A phenylalanine on one strand of the META domain-containing protein from Alistipes onderdonkii marked the site for this 65-residue minibinder. All structures and outcomes here were computed, so effects on binding are inferences and not measurements.

Target sequence: MSSADAPAASRGTSLPLVGTQWYLREMGGKTREMLGADSAAFTLVLSDSANLVAGSGAGNRFFGEYRCDLNMLSIRVQGRTQMFCPRLDSEDRYLRMLDSVKSYCIHADTLRLYDCHDREFAVFIGR

Starting binder: MTEEEARRLLLRHARFIRADGAPPFQPVTLTRGGVKATFLVFFELVSSDDDDPEYRVSATRLRRQ

Co-folded model of the target and the binder:
């Protein structure tokens, strides 16, 4: 069953920040469903090579760089595709949110992001 | 942002931008220092003999006006 295949999170340790596919659960008090996206939208992956970050917004793919040290995390979105996106307002909010992250914490499969006022503003679930 | 700067940035991210289903020609908006510019981008596969495909990138600035 699920616990037999879960290496770190099911044994009381947290998923790694880098390498995990993160899926947004909520942002700014709104669930992913309230932001109007399907289950595959609003994702985040940090790569261990060249400190690259990438993912999906509501209809476009984005990319950029990150830096992390201990619980500190900063993301700089450097670009995105320009496909038609019916939820462009939600996508813009998501990318601005990523640009504003200051720190993070991970507990089991859950990633929480905090702004420069130490306020939680986003929650992701990793797989 | 110049076309050469755009090309170098896009090259770093080529594998992700060319991910499954992405077209080889696509408009991409880049941001540097709060300034945005949109380029028509083409990714050319140069070598596929390895597990790490190698790309060449061309980028043409699209004028908004």
């Amino acid at each position: 069953m699920s616990s037999a295949d879960a290496p770190a999170a099911s044994r009381g340790t947290s998923l790694p920040l880098v390498g995990t596919q993160w899926y947004l659960r909520e942002m700014g008090g709104k669930t992913r469903e309230m932001l109007g996206a399907d289950s595959a939208a609003f994702t985040l992956v940090l790569s261990d090579s060249a400190n690259l970050v990438a993912g999906s917004g509501a209809g476009n793919r984005f990319f950029g760089e990150y830096r992390c040290d201990l619980n500190m995390l900063s993301i700089r979105v450097q670009g995105r595709t320009q496909m038609f996106c019916p939820r462009l307002d939600s996508e813009d909010r998501y990318l601005r949110m990523l640009d504003s992250v200051k720190s993070y914490c991970i507990h089991a499969d859950t990633l929480r992001l905090y702004d420069c006022h130490d306020r939680e503003f986003a929650v992701f679930i990793g797989r | 942002m110049t076309e050469e700067e755009a090309r170098r940035l896009l090259l770093r991210h080529a594998r992700f931008i060319r991910a499954d289903g992405a077209p080889p020609f696509q408009p991409v908006t880049l941001t540097r220092g709060g300034v945005k510019a949109t380029f028509l981008v083409f990714f050319e596969l140069v070598s596929s003999d390895d597990d790490d495909p190698e790309y060449r990138v061309s980028a043409t600035r699209l004028r908004r006006q």

That phenylalanine was the target's F63. The binder met it with L10, H13 and I17 from its first helix and V28 and L30 from its first strand. The same strand paired with the target backbone, P27 with Q82, T29 with R80 and T31 with Q78. Each variant was compared with the parent sequence, the best design up to that point, and all changes were made in the binder.

## Variant 1

F16P/I17R/K36V was predicted to be very harmful, and no reliable complex emerged. In the parent sequence, F16 rested on the target's A54, I17 lay against F63, and K36 sat near the like-charged R80. Proline tends to break a helix, and arginine is a poor substitute in a nonpolar contact. Either could have outweighed any relief from removing the lysine's charge.

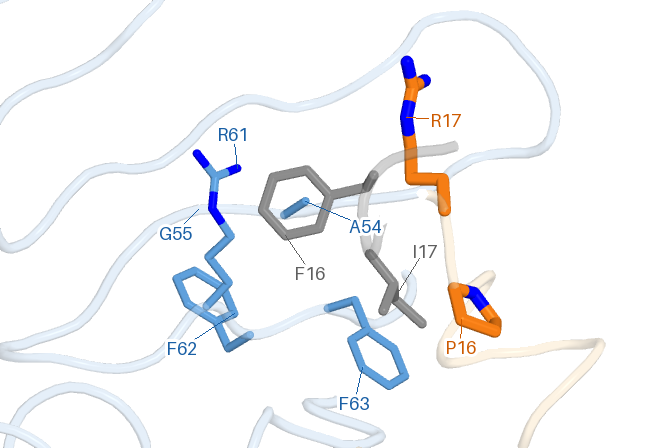
F16P and I17R laid onto the parent pose near the target's A54, R61 and F63, with old side chains gray, new ones orange and target residues blue. Only one of the repeated predictions is pictured each time, with dashes for its possible hydrogen bonds; the text follows the consensus of the predictions, so the two can differ.

## Variant 2

H13F/D20Q/L30V was computed to be unfavorable. F13 still covered the target's L52, F63 and G64, but could not make the histidine's hydrogen bond to Q78. The shorter V30 only grazed F63, where leucine had packed. These losses apparently counted for more than the backbone hydrogen bond that Q20, in a loop, gained with the target's R61.

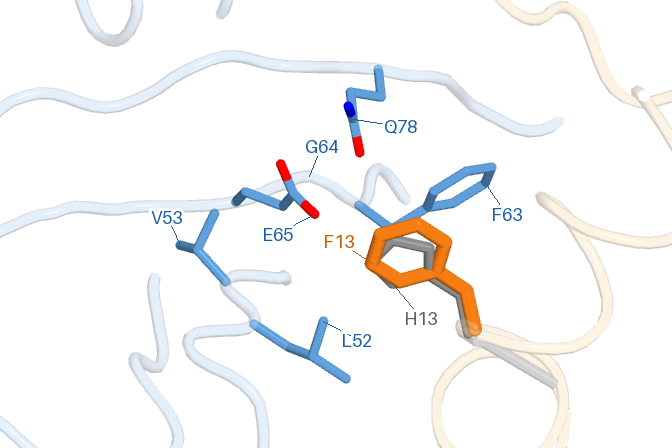
H13F beside the target's L52, F63, G64 and Q78.

## Variant 3

A19R/T29D/K36R was predicted to be strongly harmful, leaving the binder without a credible pose. T29 had paired with the target's R80 and both packed and hydrogen-bonded against Q82. Aspartate favors strands much less than threonine and may have weakened this pairing. R36 also kept a positive charge at a position near R80, while A19 had made no lasting contact.

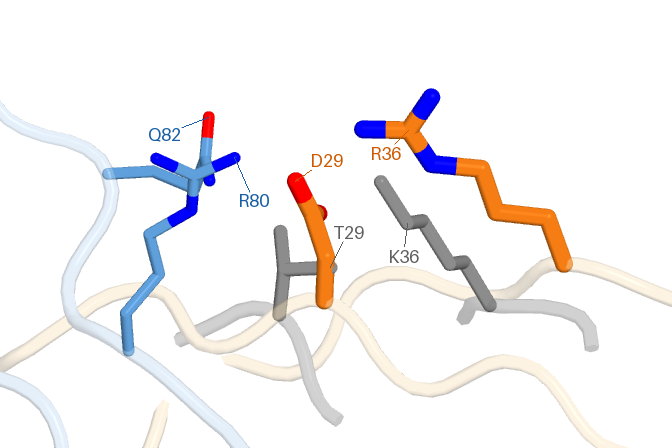
T29D and K36R superimposed on the parent pose, with the target's R80 and Q82.

## Variant 4

V28I was computed to be favorable and entered the parent sequence. Like valine, isoleucine packed on the target's F63, and its extra carbon probably filled the space more fully while preserving a strand-friendly branched shape. Elsewhere, the binder's F16 and A19 gained backbone hydrogen bonds to the target's R61, suggesting that the helix end had settled differently.

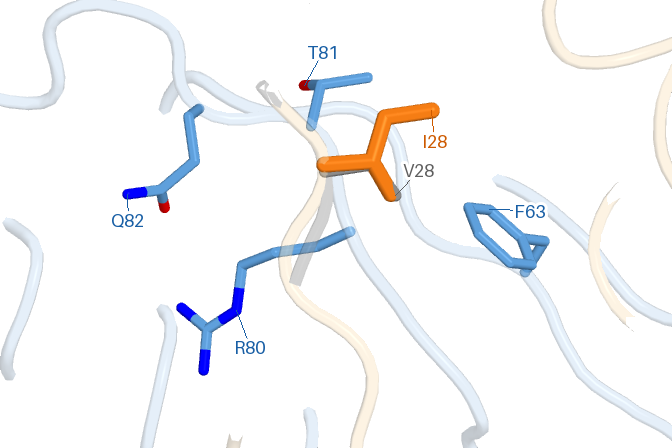
V28I with the target's F63, R80, T81 and Q82.

## Variant 5

L30I alone was predicted to be very harmful. Leucine had packed on the target's F63, whereas isoleucine merely brushed F63, Q78 and G79. The binder's F16 traded its packing on the target's G55 and R61 for L52, A19 lost its bond to R61, and I28 gained contact with T81. The two side chains are equal in size, so shape was the likely cause: leucine branches farther from the backbone and seemed better able to reach the ring.

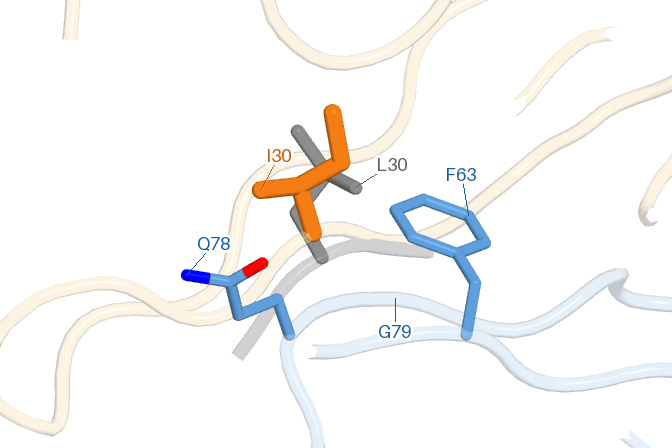
L30I next to the target's F63, Q78 and G79.

## Variant 6

L9V/P27T/T31R was predicted to be helpful, and all three changes were carried forward. R31 preserved the backbone pairing with the target's Q78 and added a salt bridge to D99, on a target helix beyond threonine's reach. V9 still packed on Q78, and T27 kept the proline's contacts with Q82 while being better suited to a strand. The salt bridge was the visible gain, though its share of the benefit was not isolated.

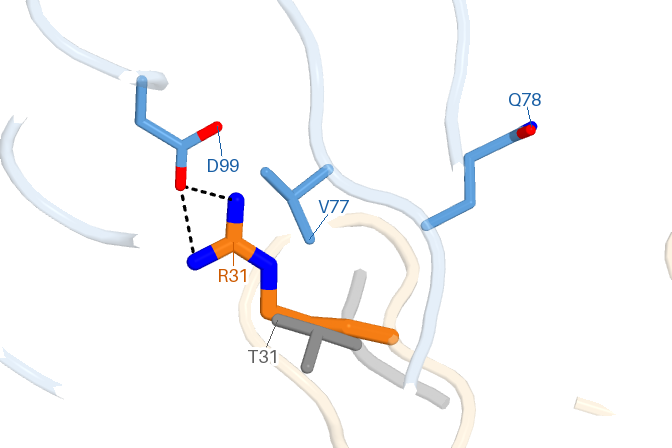
T31R with the target's V77, Q78 and D99.

## Variant 7

F16V/A22E/I28W was computed to be highly unfavorable, with no dependable placement of the binder. I28 had fitted against the target's F63 and T81, where tryptophan was plausibly too bulky. Valine, a poor helix former, replaced a ring that had spanned A54, G55, R61 and F63. A22, in a loop, had hardly reached the target's R61.

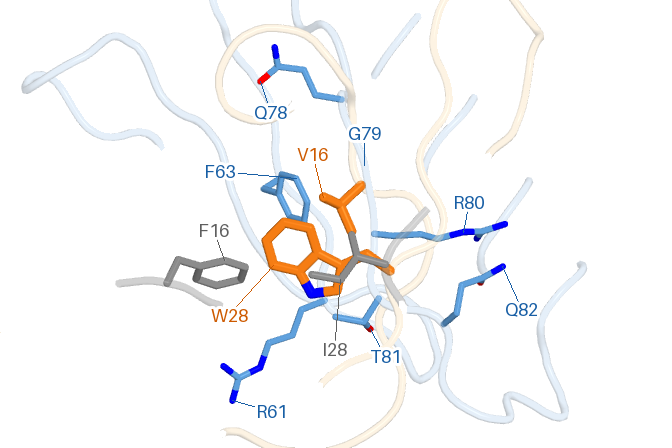
F16V and I28W overlaid on the parent pose near the target's R61, F63 and T81.

## Variant 8

L10I/Q26R/R31K was predicted to be very harmful, and no trustworthy complex was obtained. L10 had packed on the target's F63, Q26 had skimmed T81, and R31 had bridged to D99. Lysine preserved that charge, so suspicion fell more on isoleucine, whose early branch could disturb both the helix and its fit to F63. The added charge at 26 could not be excluded.

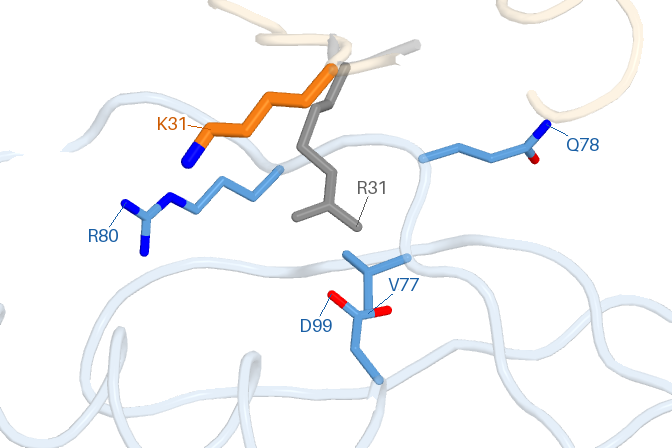
R31K placed on the parent pose, with the target's Q78, R80 and D99.

## Variant 9

F16S/T29I/R61L was computed to be favorable and became the parent sequence. S16 gave up the phenylalanine's packing but retained its backbone hydrogen bond to the target's R61, while the binder's I17 and A19 lost theirs. I29 kept the pairing with R80 and the packing on Q82, without threonine's hydrogen bond. The binder's own position 61, on its third strand, had no stable target contact before or after. The contacts did not explain the gain, which may have come from the binder's fold.

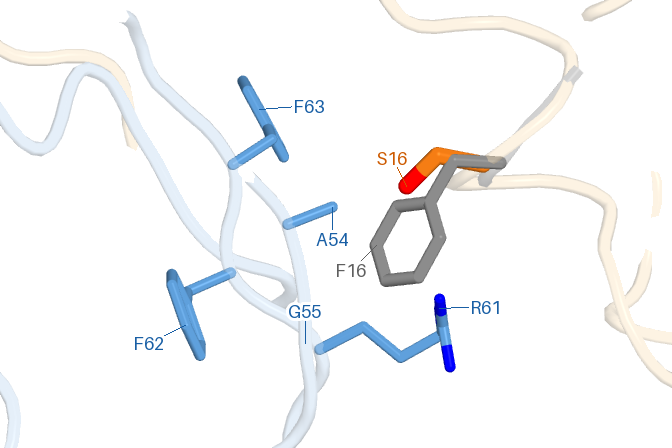
F16S beside the target's A54, G55, R61 and F63.

## Variant 10

F42D was predicted to be harmful. Neither residue at this position on the binder's second strand held a contact with the target. The cost was presumably indirect, since exchanging an aromatic ring for a small charged group could loosen the fold that supports the binding face.

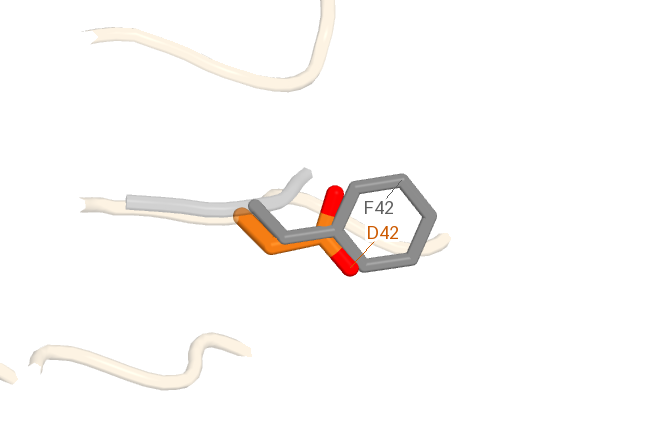
F42D, with no target residue near enough to be drawn.

## Variant 11

D20G/V35I/L40D was predicted to be harmless but brought no clear gain, so it was not kept. D20 had only fleetingly met the target's R61, and glycine let that contact go. Positions 35 and 40, on the binder's second strand, stayed clear of the target. Unlike position 42, position 40 accepted aspartate, at least in this combination.

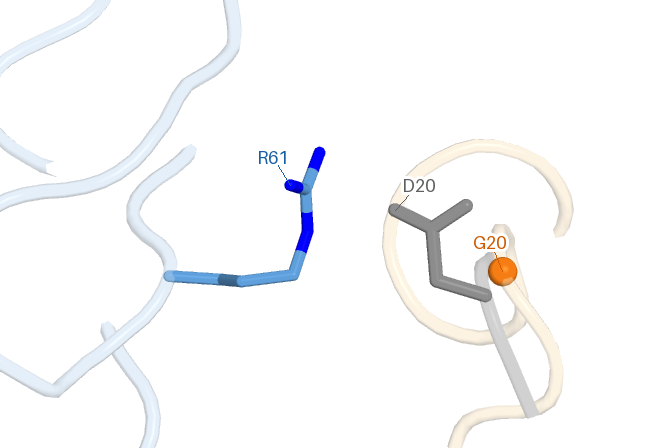
D20G and the target's R61.

## Variant 12

T27L/I28V/I29T was computed to be strongly unfavorable and yielded no convincing pose. In the parent sequence, these strand residues had met the target's Q82, F63 and R80, respectively. V28 and T29 restored starting residues that had supported a complex before. Leucine, less inclined to form a strand than threonine, was therefore one suspect, and the combined trimming of both isoleucines was another.

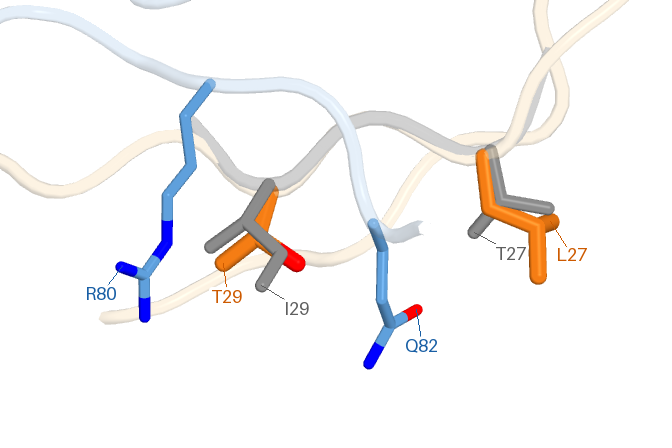
T27L and I29T mapped onto the parent pose beside the target's R80 and Q82.

## Variant 13

L10F/H13R/Q26K was predicted to be very harmful, and the binder could not be placed with confidence. L10 and H13 had both lain on the target's F63, with H13 also contacting L52 and G64 and hydrogen-bonding to Q78. A larger ring and a long charged chain probably crowded this patch. The role of K26, replacing a glutamine that scarcely met T81, was unresolved.

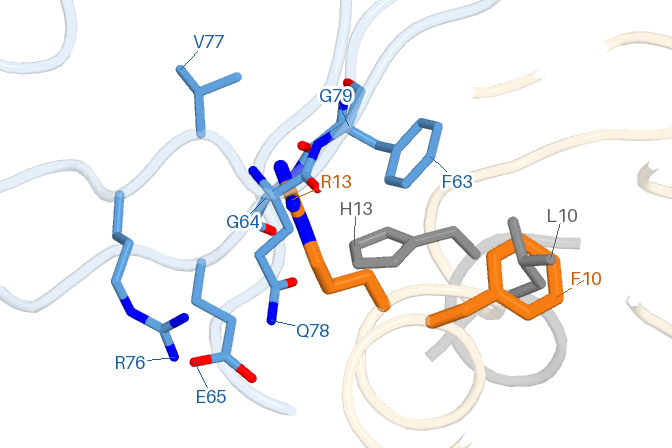
H13R and L10F set onto the parent pose around the target's F63, G64, E65 and Q78.

## Variant 14

R12K/Q26E/L30A was computed to be highly unfavorable. K12 maintained the salt bridge to the target's E65 but lost arginine's packing against it, and E26 remained as marginal to T81 as glutamine had been. A30 no longer reached F63 and only skimmed Q78 and G79. In light of L30I, that missing contact was the likeliest source of the damage.

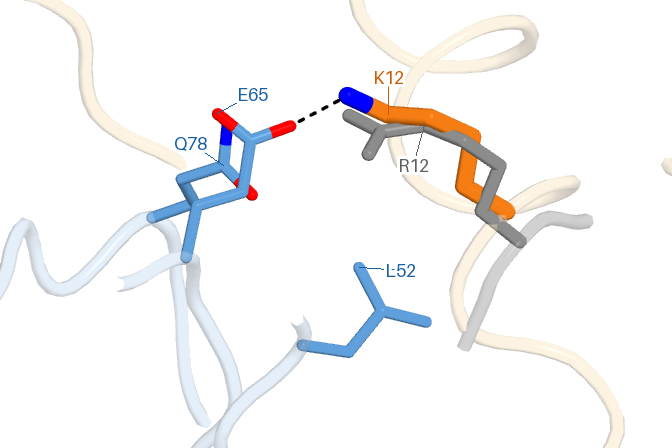
R12K with the target's L52, E65 and Q78.

## Variant 15

S16L/I29S/R31K was predicted to be harmful. L16 added packing on the target's L52 and A54, and the binder's I17 and A19 recovered backbone hydrogen bonds to the target's R61. S29 kept its contacts with R80 and Q82, while K31 held the D99 salt bridge but stopped packing on Q78. That loss, or serine's weaker strand preference, may have mattered. Extra contacts around the helix end did not compensate.

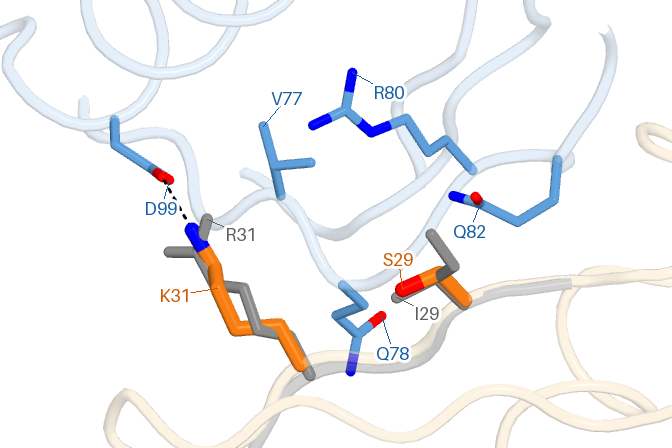
I29S and R31K alongside the target's Q78, R80, Q82 and D99.

## Variant 16

G21T was computed to be unfavorable. This binder loop position had no sustained target contact with either residue, so the interface offered no explanation. Glycine can adopt backbone angles that are difficult for threonine, and the loop between helix and strand may have needed that freedom.

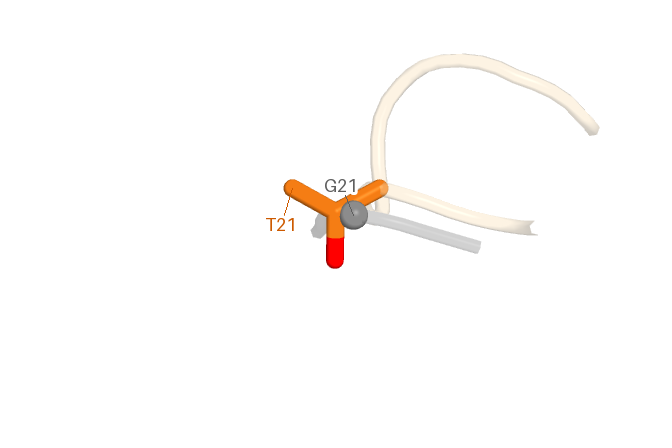
G21T, too far from the target for any of its residues to appear.

## Variant 17

L30N was predicted to be very harmful. Asparagine abandoned the target's F63, instead hydrogen-bonding to the backbone of V77 and pairing and packing with Q78. Pairing with Q82 passed from the binder's T27 to Q26, and I28 also left F63, while V9 moved onto F63 and F25 onto T81. The strand appeared to have slipped out of register, with the new polar bonds a poor exchange for its nonpolar anchor.

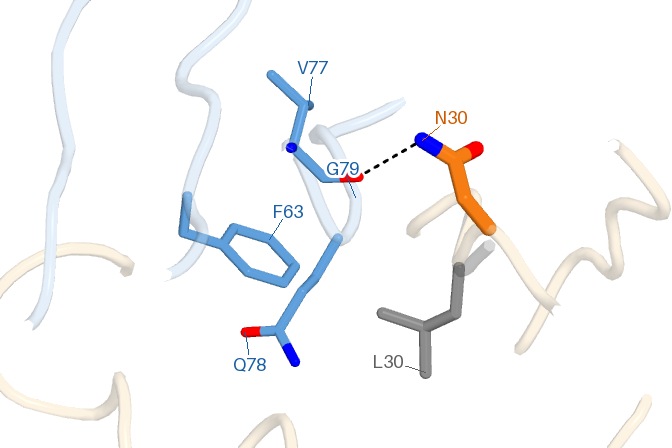
L30N among the target's F63, V77, Q78 and G79.

## Variant 18

S16A/T27I/R31T was predicted to be harmless, without enough benefit to be adopted. A16 kept the backbone hydrogen bond to the target's R61, and I27 kept both contacts with Q82. T31 still paired with Q78, but lost the packing on it and the salt bridge to D99. The bridge thus appeared dispensable, unless the other changes offset its loss.

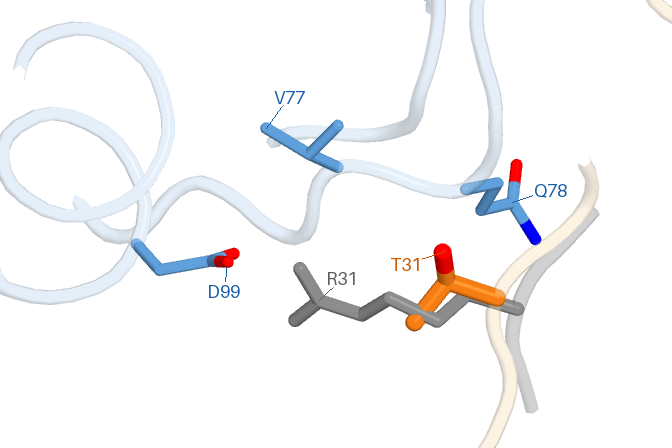
R31T with the target's V77, Q78 and D99.

## What the predictions favored

The best design was variant 9, which carried L9V/F16S/P27T/V28I/T29I/T31R/R61L. It was computed to be far more favorable than the start, with a confidently modelled interface.

Final binder: MTEEEARRVLLRHARSIRADGAPPFQTIILRRGGVKATFLVFFELVSSDDDDPEYRVSATLLRRQ

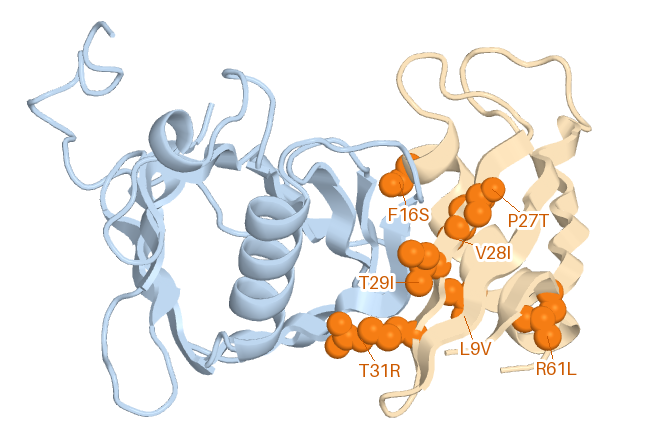
The final complex, with the target pale blue, the binder pale orange and side chains that differ from the start as orange spheres.

The predictions favored a close, largely nonpolar fit around the target's F63, supplied by the binder's L10, I17, I28 and L30. The firmest evidence was for isoleucine over valine at 28 and for leucine at 30, where every replacement weakened the F63 contact and belonged to a worse variant. H13 combined packing on this patch with a hydrogen bond to Q78, although it was never changed alone.

They also favored a binder strand paired with the target's Q82, R80 and Q78 through positions 27, 29 and 31. Threonine or isoleucine served at 27, and isoleucine at 29. At the edges, R12 complemented the target's E65 and R31 reached D99, though the latter seemed optional. A small residue sufficed at binder position 16, whose bond to the target's R61 used the backbone.

The models argued against proline in the binding helix, bulky or charged replacements around F63, and polar bonds gained at the expense of strand register. They also favored keeping the binder's G21 and F42, which probably supported the fold that presented this face to the target.